The target is a carrier domain-containing protein from a Planctomycetota bacterium.

Target sequence: MSQAIPDVVYAALAAQLGIPAADLVRRQDDGLDRLGLDSHGLMRVLLDVERALGLPSLDLDDAALESPATLVAGVAAVARGP

Starting antibody Fv, numbered sequentially along each chain: VH: QVQLQESGPGLVKPSETLSLTCTVSGGSVVGTRNIWGWIRQPPGKGLEWIGSIFYRRMTNYNPSLKSRVTISVDTSKNQFSLKMNSMTAADTAVYYCAREDYLSYDEDGGTSAFAFTYWGQGTLVTVSS VL: QSALTQPPSVSGAPGQRVAISCTGSSANIGSGSGIHWYQQLPRTAPKLLIYGGNKRPSGVPDRFSGSQSGTSASLVITGLQPEDEADYFCQSGFGPNTGGVFGTGTKVTVL

Modelled complex:
């Protein structure tokens, strides 16, 4: 029972931010820093996503780290591979 | 194998900005497994965390210092840096750069896994006229 | 954010046991943050000694042990040796509303 990539990313963000996942979906274009995510929170999110999806270390570019939506897209791109 | 080396001026005048750089060897400052931090220690006193940076630009700052601190990364030189504005005599300290590791551990009640595992040797910064 | 409270000093003879307390609040220690301990030998950088309340990094002797309960943590040194004479700092881990607060520090003197 693997979860869809958006569901995994939003669950990880919700756990770190204390914001319901549904609210984060509505705010998917807000900056991660504006949502209250800091360095330690972002690293926890990436670790949680890696574990949930069975991925190796995520190597995302700066554009992927802007918002929930860009993070979902960046993780999806890594999960598909080259 | 990871080594950290602080560099910057040893003397800063009051009201001026401190700029320090940490050069990292044996690892990448943009790796996704490590957080890079600055800690200071006034002579004969305790340790104070200043701030940390993850990856390239996501930061976390000590709330008491946040208004005057900026931490940044220079990927081309594999360095991260501290700027601290409005220096006063109270800011005289040894400044350390350090790497934070996410350390897994079992269910013994602990929840945070970030600890400073590698430290630079420190550089004394004196704030004096 | 107040520093975590530690006794200023403790002492013991070689071979004895010493304990160092680290006391915080429900907002830092009591929030489930793991407590870390650092050893600082004279004129050197701190070294991680204990993490997550009770875990030893590789290379740290087993005479160092840590524990944590409620709003308090403890570092215990058994079989005290002259080279254990140093300053010891606890630190709350990073979590919501906690920023890695260090303790006030404890000087261990070997008599």
């Amino acid at each position: 029972m693997s979860q869809a990539i958006p569901d995994v990313v939003y669950a990880a963000l919700a756990a770190q931010l204390g914001i319901p996942a549904a609210d984060l979906v509505r705010r998917q274009d807000d900056g991660l820093d504006r949502l209250g995510l800091d360095s330690h929170g972002l690293m926890r999110v990436l670790l949680d996503v890696e574990r949930a999806l069975g991925l190796p270390s995520l190597d995302l570019d700066d554009a992927a780290l802007e918002s929930p939506a860009t993070l979902v897209a960046g993780v999806a791109a890594v999960a598909r591979g080259p | 194998q990871v080594q950290l080396q602080e560099s910057g001026p040893g003397l800063v005048k009051p009201s001026e900005t401190l700029s320090l750089t940490c050069t990292v060897s044996g690892g990448s400052v943009v790796g996704t497994r490590n957080i890079w931090g600055w800690i200071r220690q006034p002579p004969g006193k305790g340790l104070e965390w200043i701030g940390s940076i993850f990856y390239r630009r996501m930061t976390n700052y000590n709330p008491s210092l946040k208004s005057r601190v900026t931490i940044s990364v220079d990927t081309s030189k594999n360095q991260f840096s501290l700027k601290m504005n409005s220096m006063t005599a109270a800011d005289t300290a040894v400044y350390y750069c350090a790497r934070e590791d996410y350390l897994s551990y079992d269910e013994d009640g602990g929840t945070s896994a970030f600890a400073f595992t590698y430290w630079g040797q420190g550089t004394l910064v004196t704030v004096s006229s | 954010q107040s520093a975590l409270t530690q006794p200023p000093s403790v002492s013991g003879a070689p071979g004895q046991r010493v304990a160092i307390s680290c006391t915080g609040s429900s907002a830092n220690i009591g929030s489930g943050s793991g407590i870390h301990w650092y050893q600082q030998l004279p004129r050197t950088a701190p070294k991680l000694l204990i993490y997550g309340g009770n875990k030893r990094p590789s290379g740290v002797p087993d005479r160092f042990s840590g524990s944590q309960s409620g709003t308090s943590a403890s570092l215990v040194i058994t079989g005290l040796q002259p080279e254990d004479e140093a300053d010891y700092f606890c630190q709350s881990g990073f979590g919501p509303n906690t920023g890695g607060v260090f303790g006030t520090g404890t000087k261990v003197t070997v008599l």

All structures here are computer models, and their binding is predicted rather than measured.

The first step makes four VH changes: R33K and I35L in CDR-H1, M58F in CDR-H2 and S112R in CDR-H3. VH R33 touches target L47, E50 and S57, VH I35 meets target H40 and M43, VH M58 lies against target D38, S39 and L42, and VH S112 grazes target R44. The set is predicted to enhance affinity and is kept. VH F58 reaches target L65, VH L35 adds target S39, VH K33 retains a salt bridge to target E50, and VH R112 meets target L47, though near the like-charged R51. Better hydrophobic packing may explain the gain, but no change is isolated.

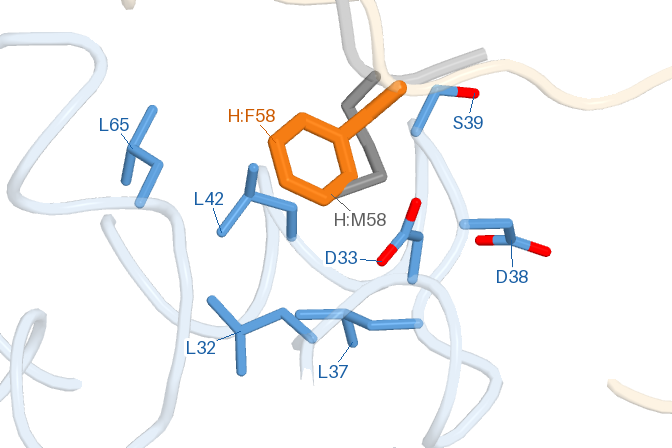
VH M58F near target S39, L42 and L65, with the old side chain gray, the new one orange and target residues blue. In every panel, a dashed line is a polar contact in that particular model; only those that persist from model to model count as bonds in the text.

Next come VH F58Y, R112S and F114Y. The old residues touch, respectively, the target's L42/L65 patch, its L47, and its H40, M43 and R44. With these changes, the target is predicted to be engaged worse than by the best design so far. Both tyrosines hydrogen-bond to target backbone and the serine to target R44, while VH R57 and VL F94 lose hydrogen bonds. The added hydroxyls may not repay the cost of leaving water.

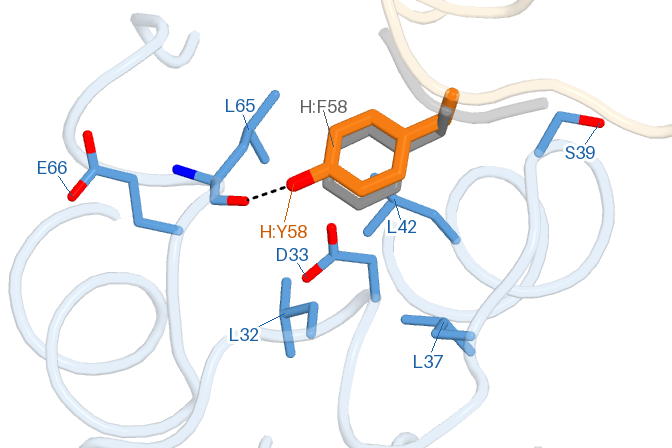
VH F58Y among target D33, S39, L42 and L65.

Step three combines VH N34L, N60G, Y102L and F114W. VH N34 skims target M43, VH N60 hydrogen-bonds to target H40, and the two rings cover the target helix from H40 to L47. Binding is expected to worsen, so the set is dropped. The tryptophan adds target L47, but the leucine gives up target M43 and R44, and the glycine loses target D38 and H40. Thinner coverage of this helix is a plausible cause.

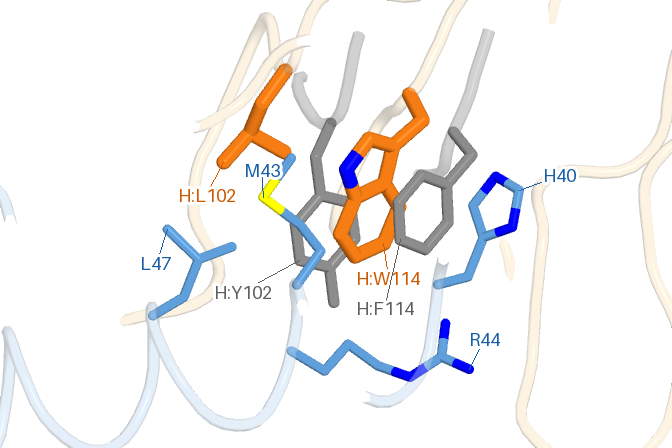
VH F114W and Y102L against target H40, M43, R44 and L47.

Step four introduces VH L35R, Y55E, E100D and Y102D. VH L35 and Y102 both touch target M43, VH Y55 lies along target L60, D61 and L65, and VH E100 hydrogen-bonds to target H40. This variant greatly reduces predicted binding. Both aspartates lose nearly all contact, and VH N60 also releases target H40. Placing charges against a largely hydrophobic surface probably compounds the loss of the histidine's partners.

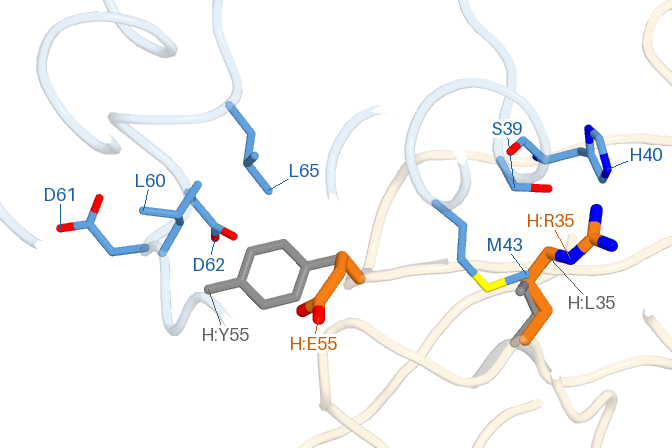
VH L35R and Y55E with target H40, M43, L60 and L65.

VH F54L is then tried alone, replacing a CDR-H2 ring that rests on target S39, L42, M43 and L46. The modeled complex is stabilized, and the change is carried forward. Leucine keeps all but target L46, which VH K33 now reaches, while VH Y55 gains target L42. The smaller hydrophobic side chain may let its neighbors settle closer.

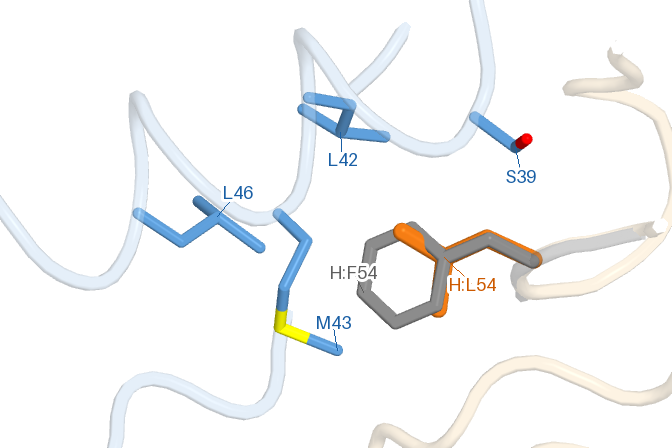
VH F54L beside target S39, L42, M43 and L46.

Step six is VH G31T, at a CDR-H1 glycine that only brushes target D59. It is predicted to be affinity-neutral and is not kept. The threonine and neighboring VH T32 gain hydrogen bonds to target D59, but VH K33 loses packing and its salt bridge to target E50. These effects may cancel.

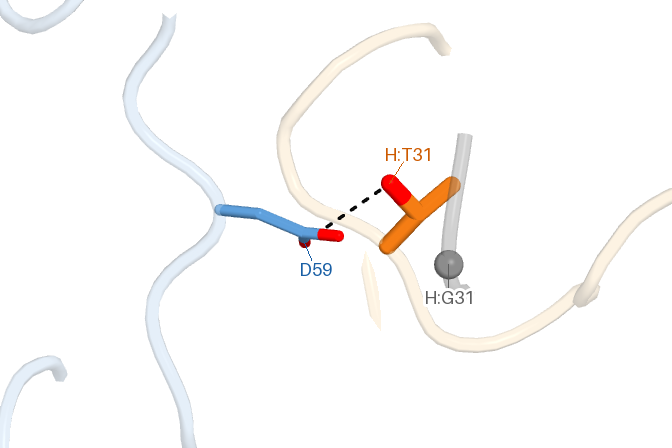
VH G31T next to target D59.

VH K33H, G109Q and F114S follow. The lysine pairs with target E50, the glycine's backbone bonds to target R51, and the phenylalanine covers target H40, M43 and R44. With these changes, computed engagement is weaker than for the best design so far. Histidine trades the salt bridge for a hydrogen bond, glutamine preserves the backbone bond, and serine hardly reaches the target. Losing the ring is a likely contributor.

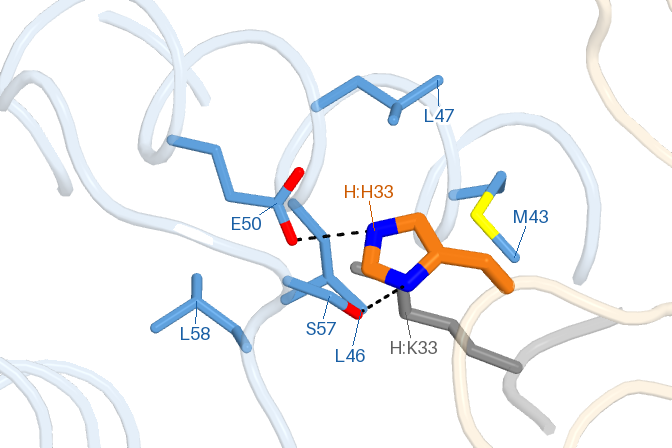
VH K33H near target M43, E50 and S57.

Step eight joins VH Y102F, G109S and F114V to VL F94Y. The two VH rings share target M43 and R44, the glycine bonds to target R51, and VL F94 touches target H40 and R44. The target is expected to be bound far worse. VL Y94 preserves its contacts, but VH F102 loses target R44, and VH S109 and V114 make no lasting contact. CDR-H3 seems to loosen its hold on the helix.

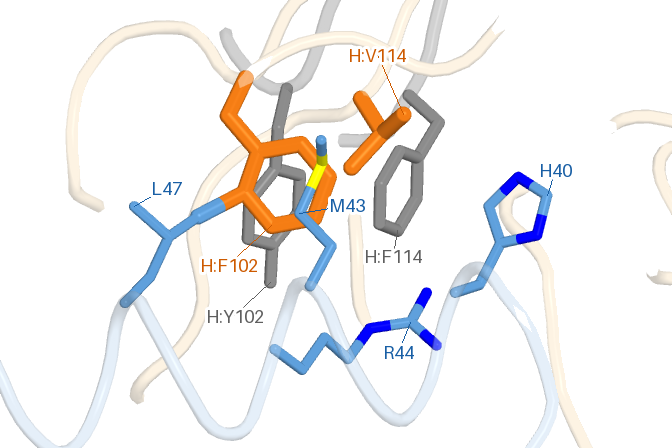
VH Y102F and F114V facing target H40, M43, R44 and L47.

Step nine makes VH Y55T and F114W with VL F94W and G95T. VH Y55 touches target L42, L46 and L65, both phenylalanines meet target H40, and the glycine grazes target R44. The variant reduces predicted binding. VH T55 keeps only target L65, and the other three positions all lose target R44, which may account for part of the decline.

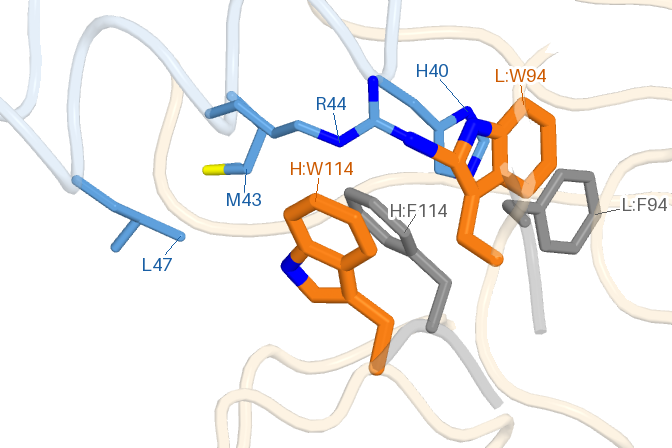
VH F114W and VL F94W with target H40, M43, R44 and L47.

VH G31T returns, now with VH N34Y and Y55G. The first two positions lightly touch target D59 and M43, while VH Y55 lies against the target's leucines. The modeled complex is stabilized, making this the best design so far. VH G55 has no stable contact and VH Y34 stays marginal, but VH T31 and T32 hydrogen-bond along target L58 to L60. Since VH G31T alone is neutral, the other changes appear to matter, perhaps by letting CDR-H1 reach the backbone of target L60.

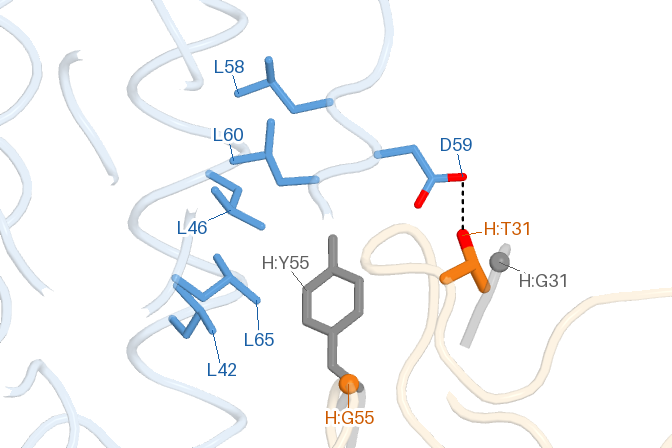
VH Y55G and G31T near target L58, D59, L60 and L65.

Step eleven, VH T59L, alters a residue whose backbone bonds to that of target S39. It is predicted to be affinity-neutral, so threonine stays. The bond survives, presumably because it needs no particular side chain.

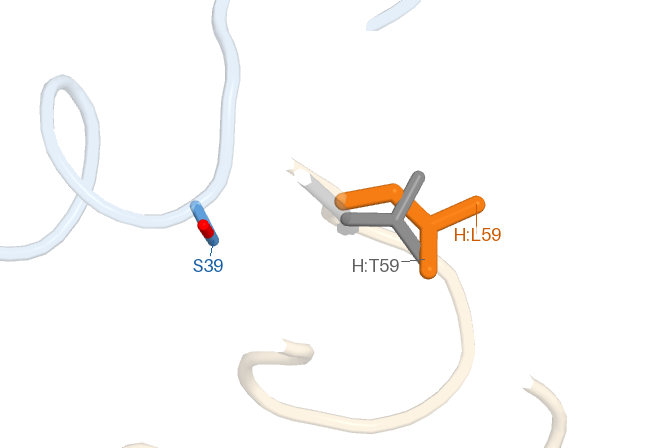
VH T59L beside target S39.

Next are VH T31S, K33R and N60S. The first two positions contact target D59, and the asparagine spans target D38 to H40. The target is predicted to be engaged about as well as before, and the set is left behind. Arginine forms a salt bridge with target D59, and both serines hydrogen-bond to the same sites as their predecessors, suggesting that other small polar residues can serve.

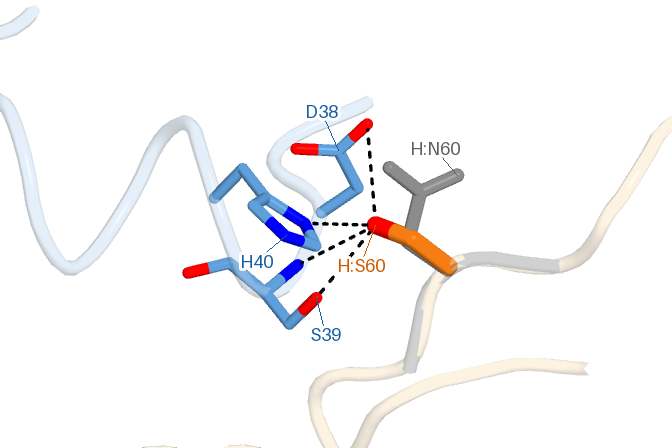
VH N60S with target D38, S39 and H40.

Step thirteen combines VH T32K and S52T with VL F94W. VH T32 bonds along target L58 to L60, VH S52 skims target S39 and H40, and VL F94 now only brushes target R44. Expected binding is about level, so nothing is adopted. The lysine pairs with target D62 and the other two meet target H40. VH R57 loses its own bridge to target D62, so one charge pair may simply replace another.

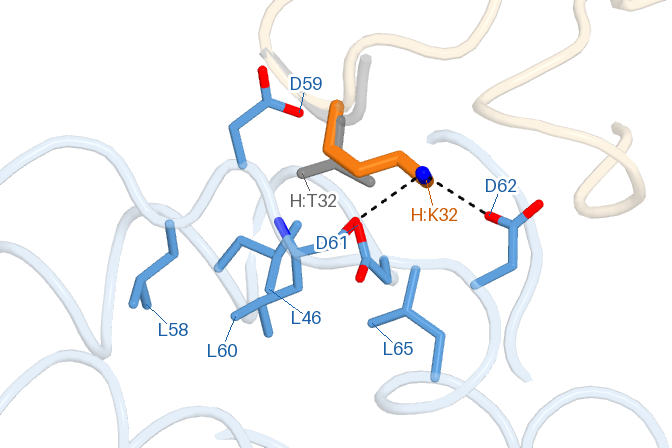
VH T32K among target D59, L60, D62 and L65.

VH Y102L and G110S are tried with VL G99P. The tyrosine covers target M43, R44 and L47, while the glycines make little or no contact. The variant does essentially nothing to predicted binding and is set aside. Proline reaches target H40, serine stays peripheral, and leucine keeps the tyrosine's partners, unlike in step three. A ring seems dispensable here if the packing survives.

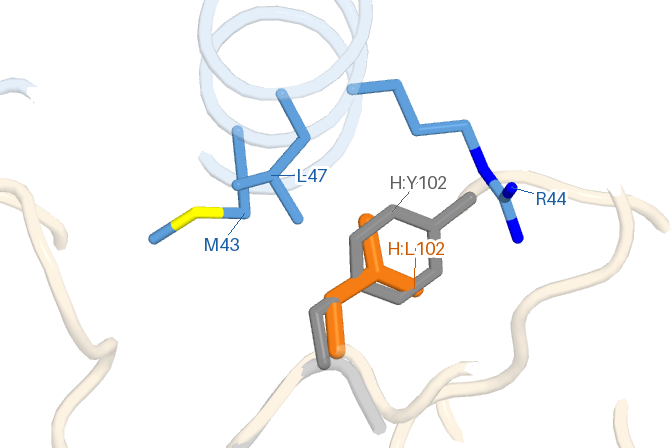
VH Y102L against target M43, R44 and L47.

Step fifteen is VL G99E, at a CDR-L3 position with no consistent target contact. The modeled complex is essentially unaffected, and glycine stays. The likely reason is that glutamate finds no partner either.

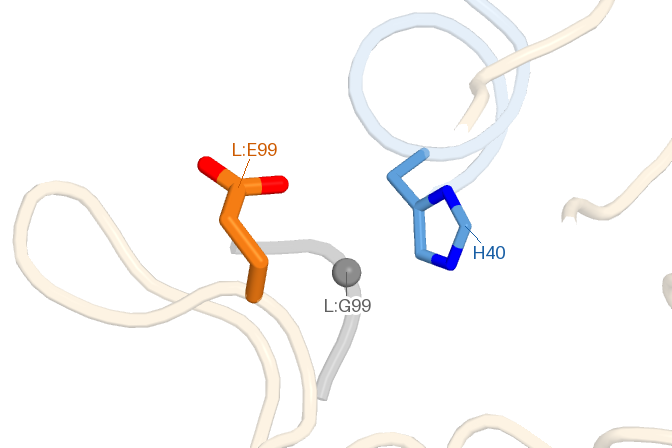
VL G99E and target H40.

VH R56Q replaces an arginine lying against target D62. It is predicted to be affinity-neutral and is not retained. Glutamine makes the same contact, suggesting that the charge adds little.

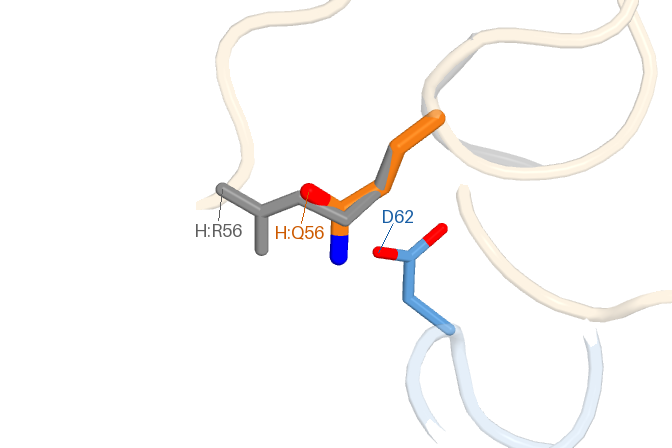
VH R56Q next to target D62.

VH K33R is now tested alone, where lysine touches target S57 and D59. Computed engagement roughly matches the best design so far, which stands. Arginine gains a salt bridge to target D59, perhaps offset by the cost of desolvating both charges.

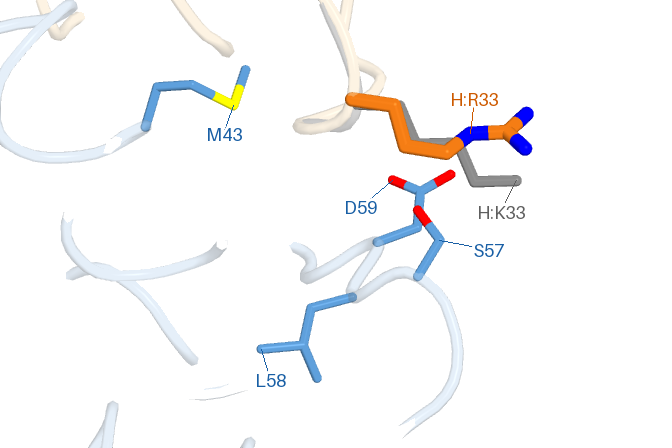
VH K33R near target S57, L58 and D59.

Step eighteen makes VH G109P, G110D and R112S with VL G95I. The VH glycines lie by target R51, the arginine rests on target L47, and the VL glycine grazes target R44. The target is expected to be bound about equally well, and the changes are not kept. None of the new residues holds a contact, so these positions probably contribute little.

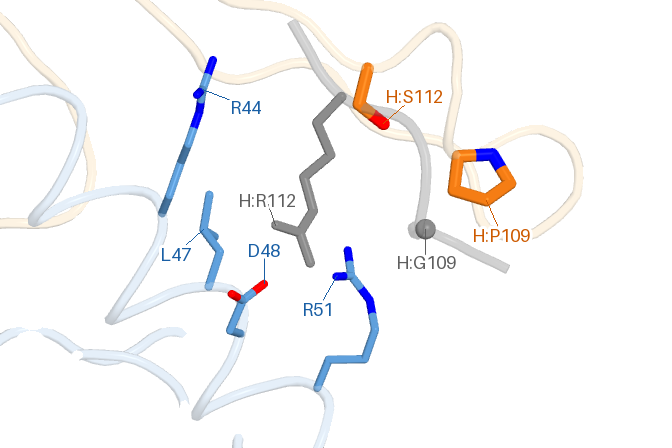
VH R112S and G109P with target R44, L47, D48 and R51.

The best design overall comes from step ten and is predicted to bind far better than the start. It carries VH G31T, R33K, N34Y, I35L, F54L, Y55G, M58F and S112R, with VL unchanged.

Final sequence: VH: QVQLQESGPGLVKPSETLSLTCTVSGGSVVTTKYLWGWIRQPPGKGLEWIGSILGRRFTNYNPSLKSRVTISVDTSKNQFSLKMNSMTAADTAVYYCAREDYLSYDEDGGTRAFAFTYWGQGTLVTVSS VL: QSALTQPPSVSGAPGQRVAISCTGSSANIGSGSGIHWYQQLPRTAPKLLIYGGNKRPSGVPDRFSGSQSGTSASLVITGLQPEDEADYFCQSGFGPNTGGVFGTGTKVTVL

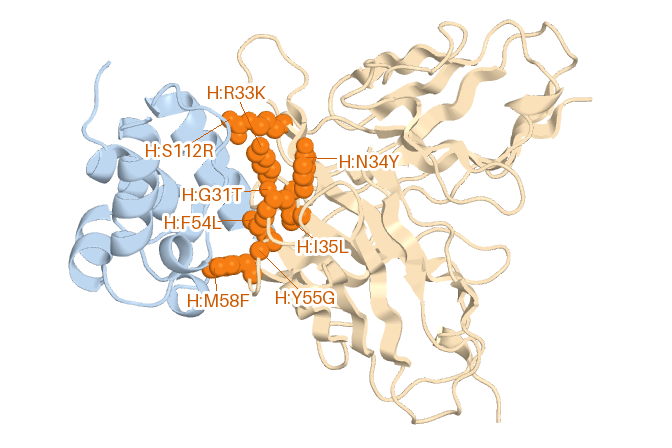
The final complex, with the target pale blue, the binder pale orange and side chains that differ from the start as orange spheres.

The predictions favor hydrophobic side chains over the target's L42, M43, L47 and L65: leucine at VH 35 and 54, phenylalanine at VH 58 and 114, and tyrosine or leucine at VH 102. Of these, only VH F54L shows a gain on its own. Around that core they favor hydrogen bonds, from VH E100 and asparagine or serine at VH 60 to target H40, and from VH T31 and T32 to the target's L58 to L60 loop, in combination with VH Y34 and G55.

They argue against putting charges into the core, shortening VH E100 or replacing VH F114. Every variant lacking that phenylalanine is predicted to bind worse, although each carries other changes too. Extra salt bridges at the rim and changes at the tip of CDR-H3 bring no clear predicted benefit.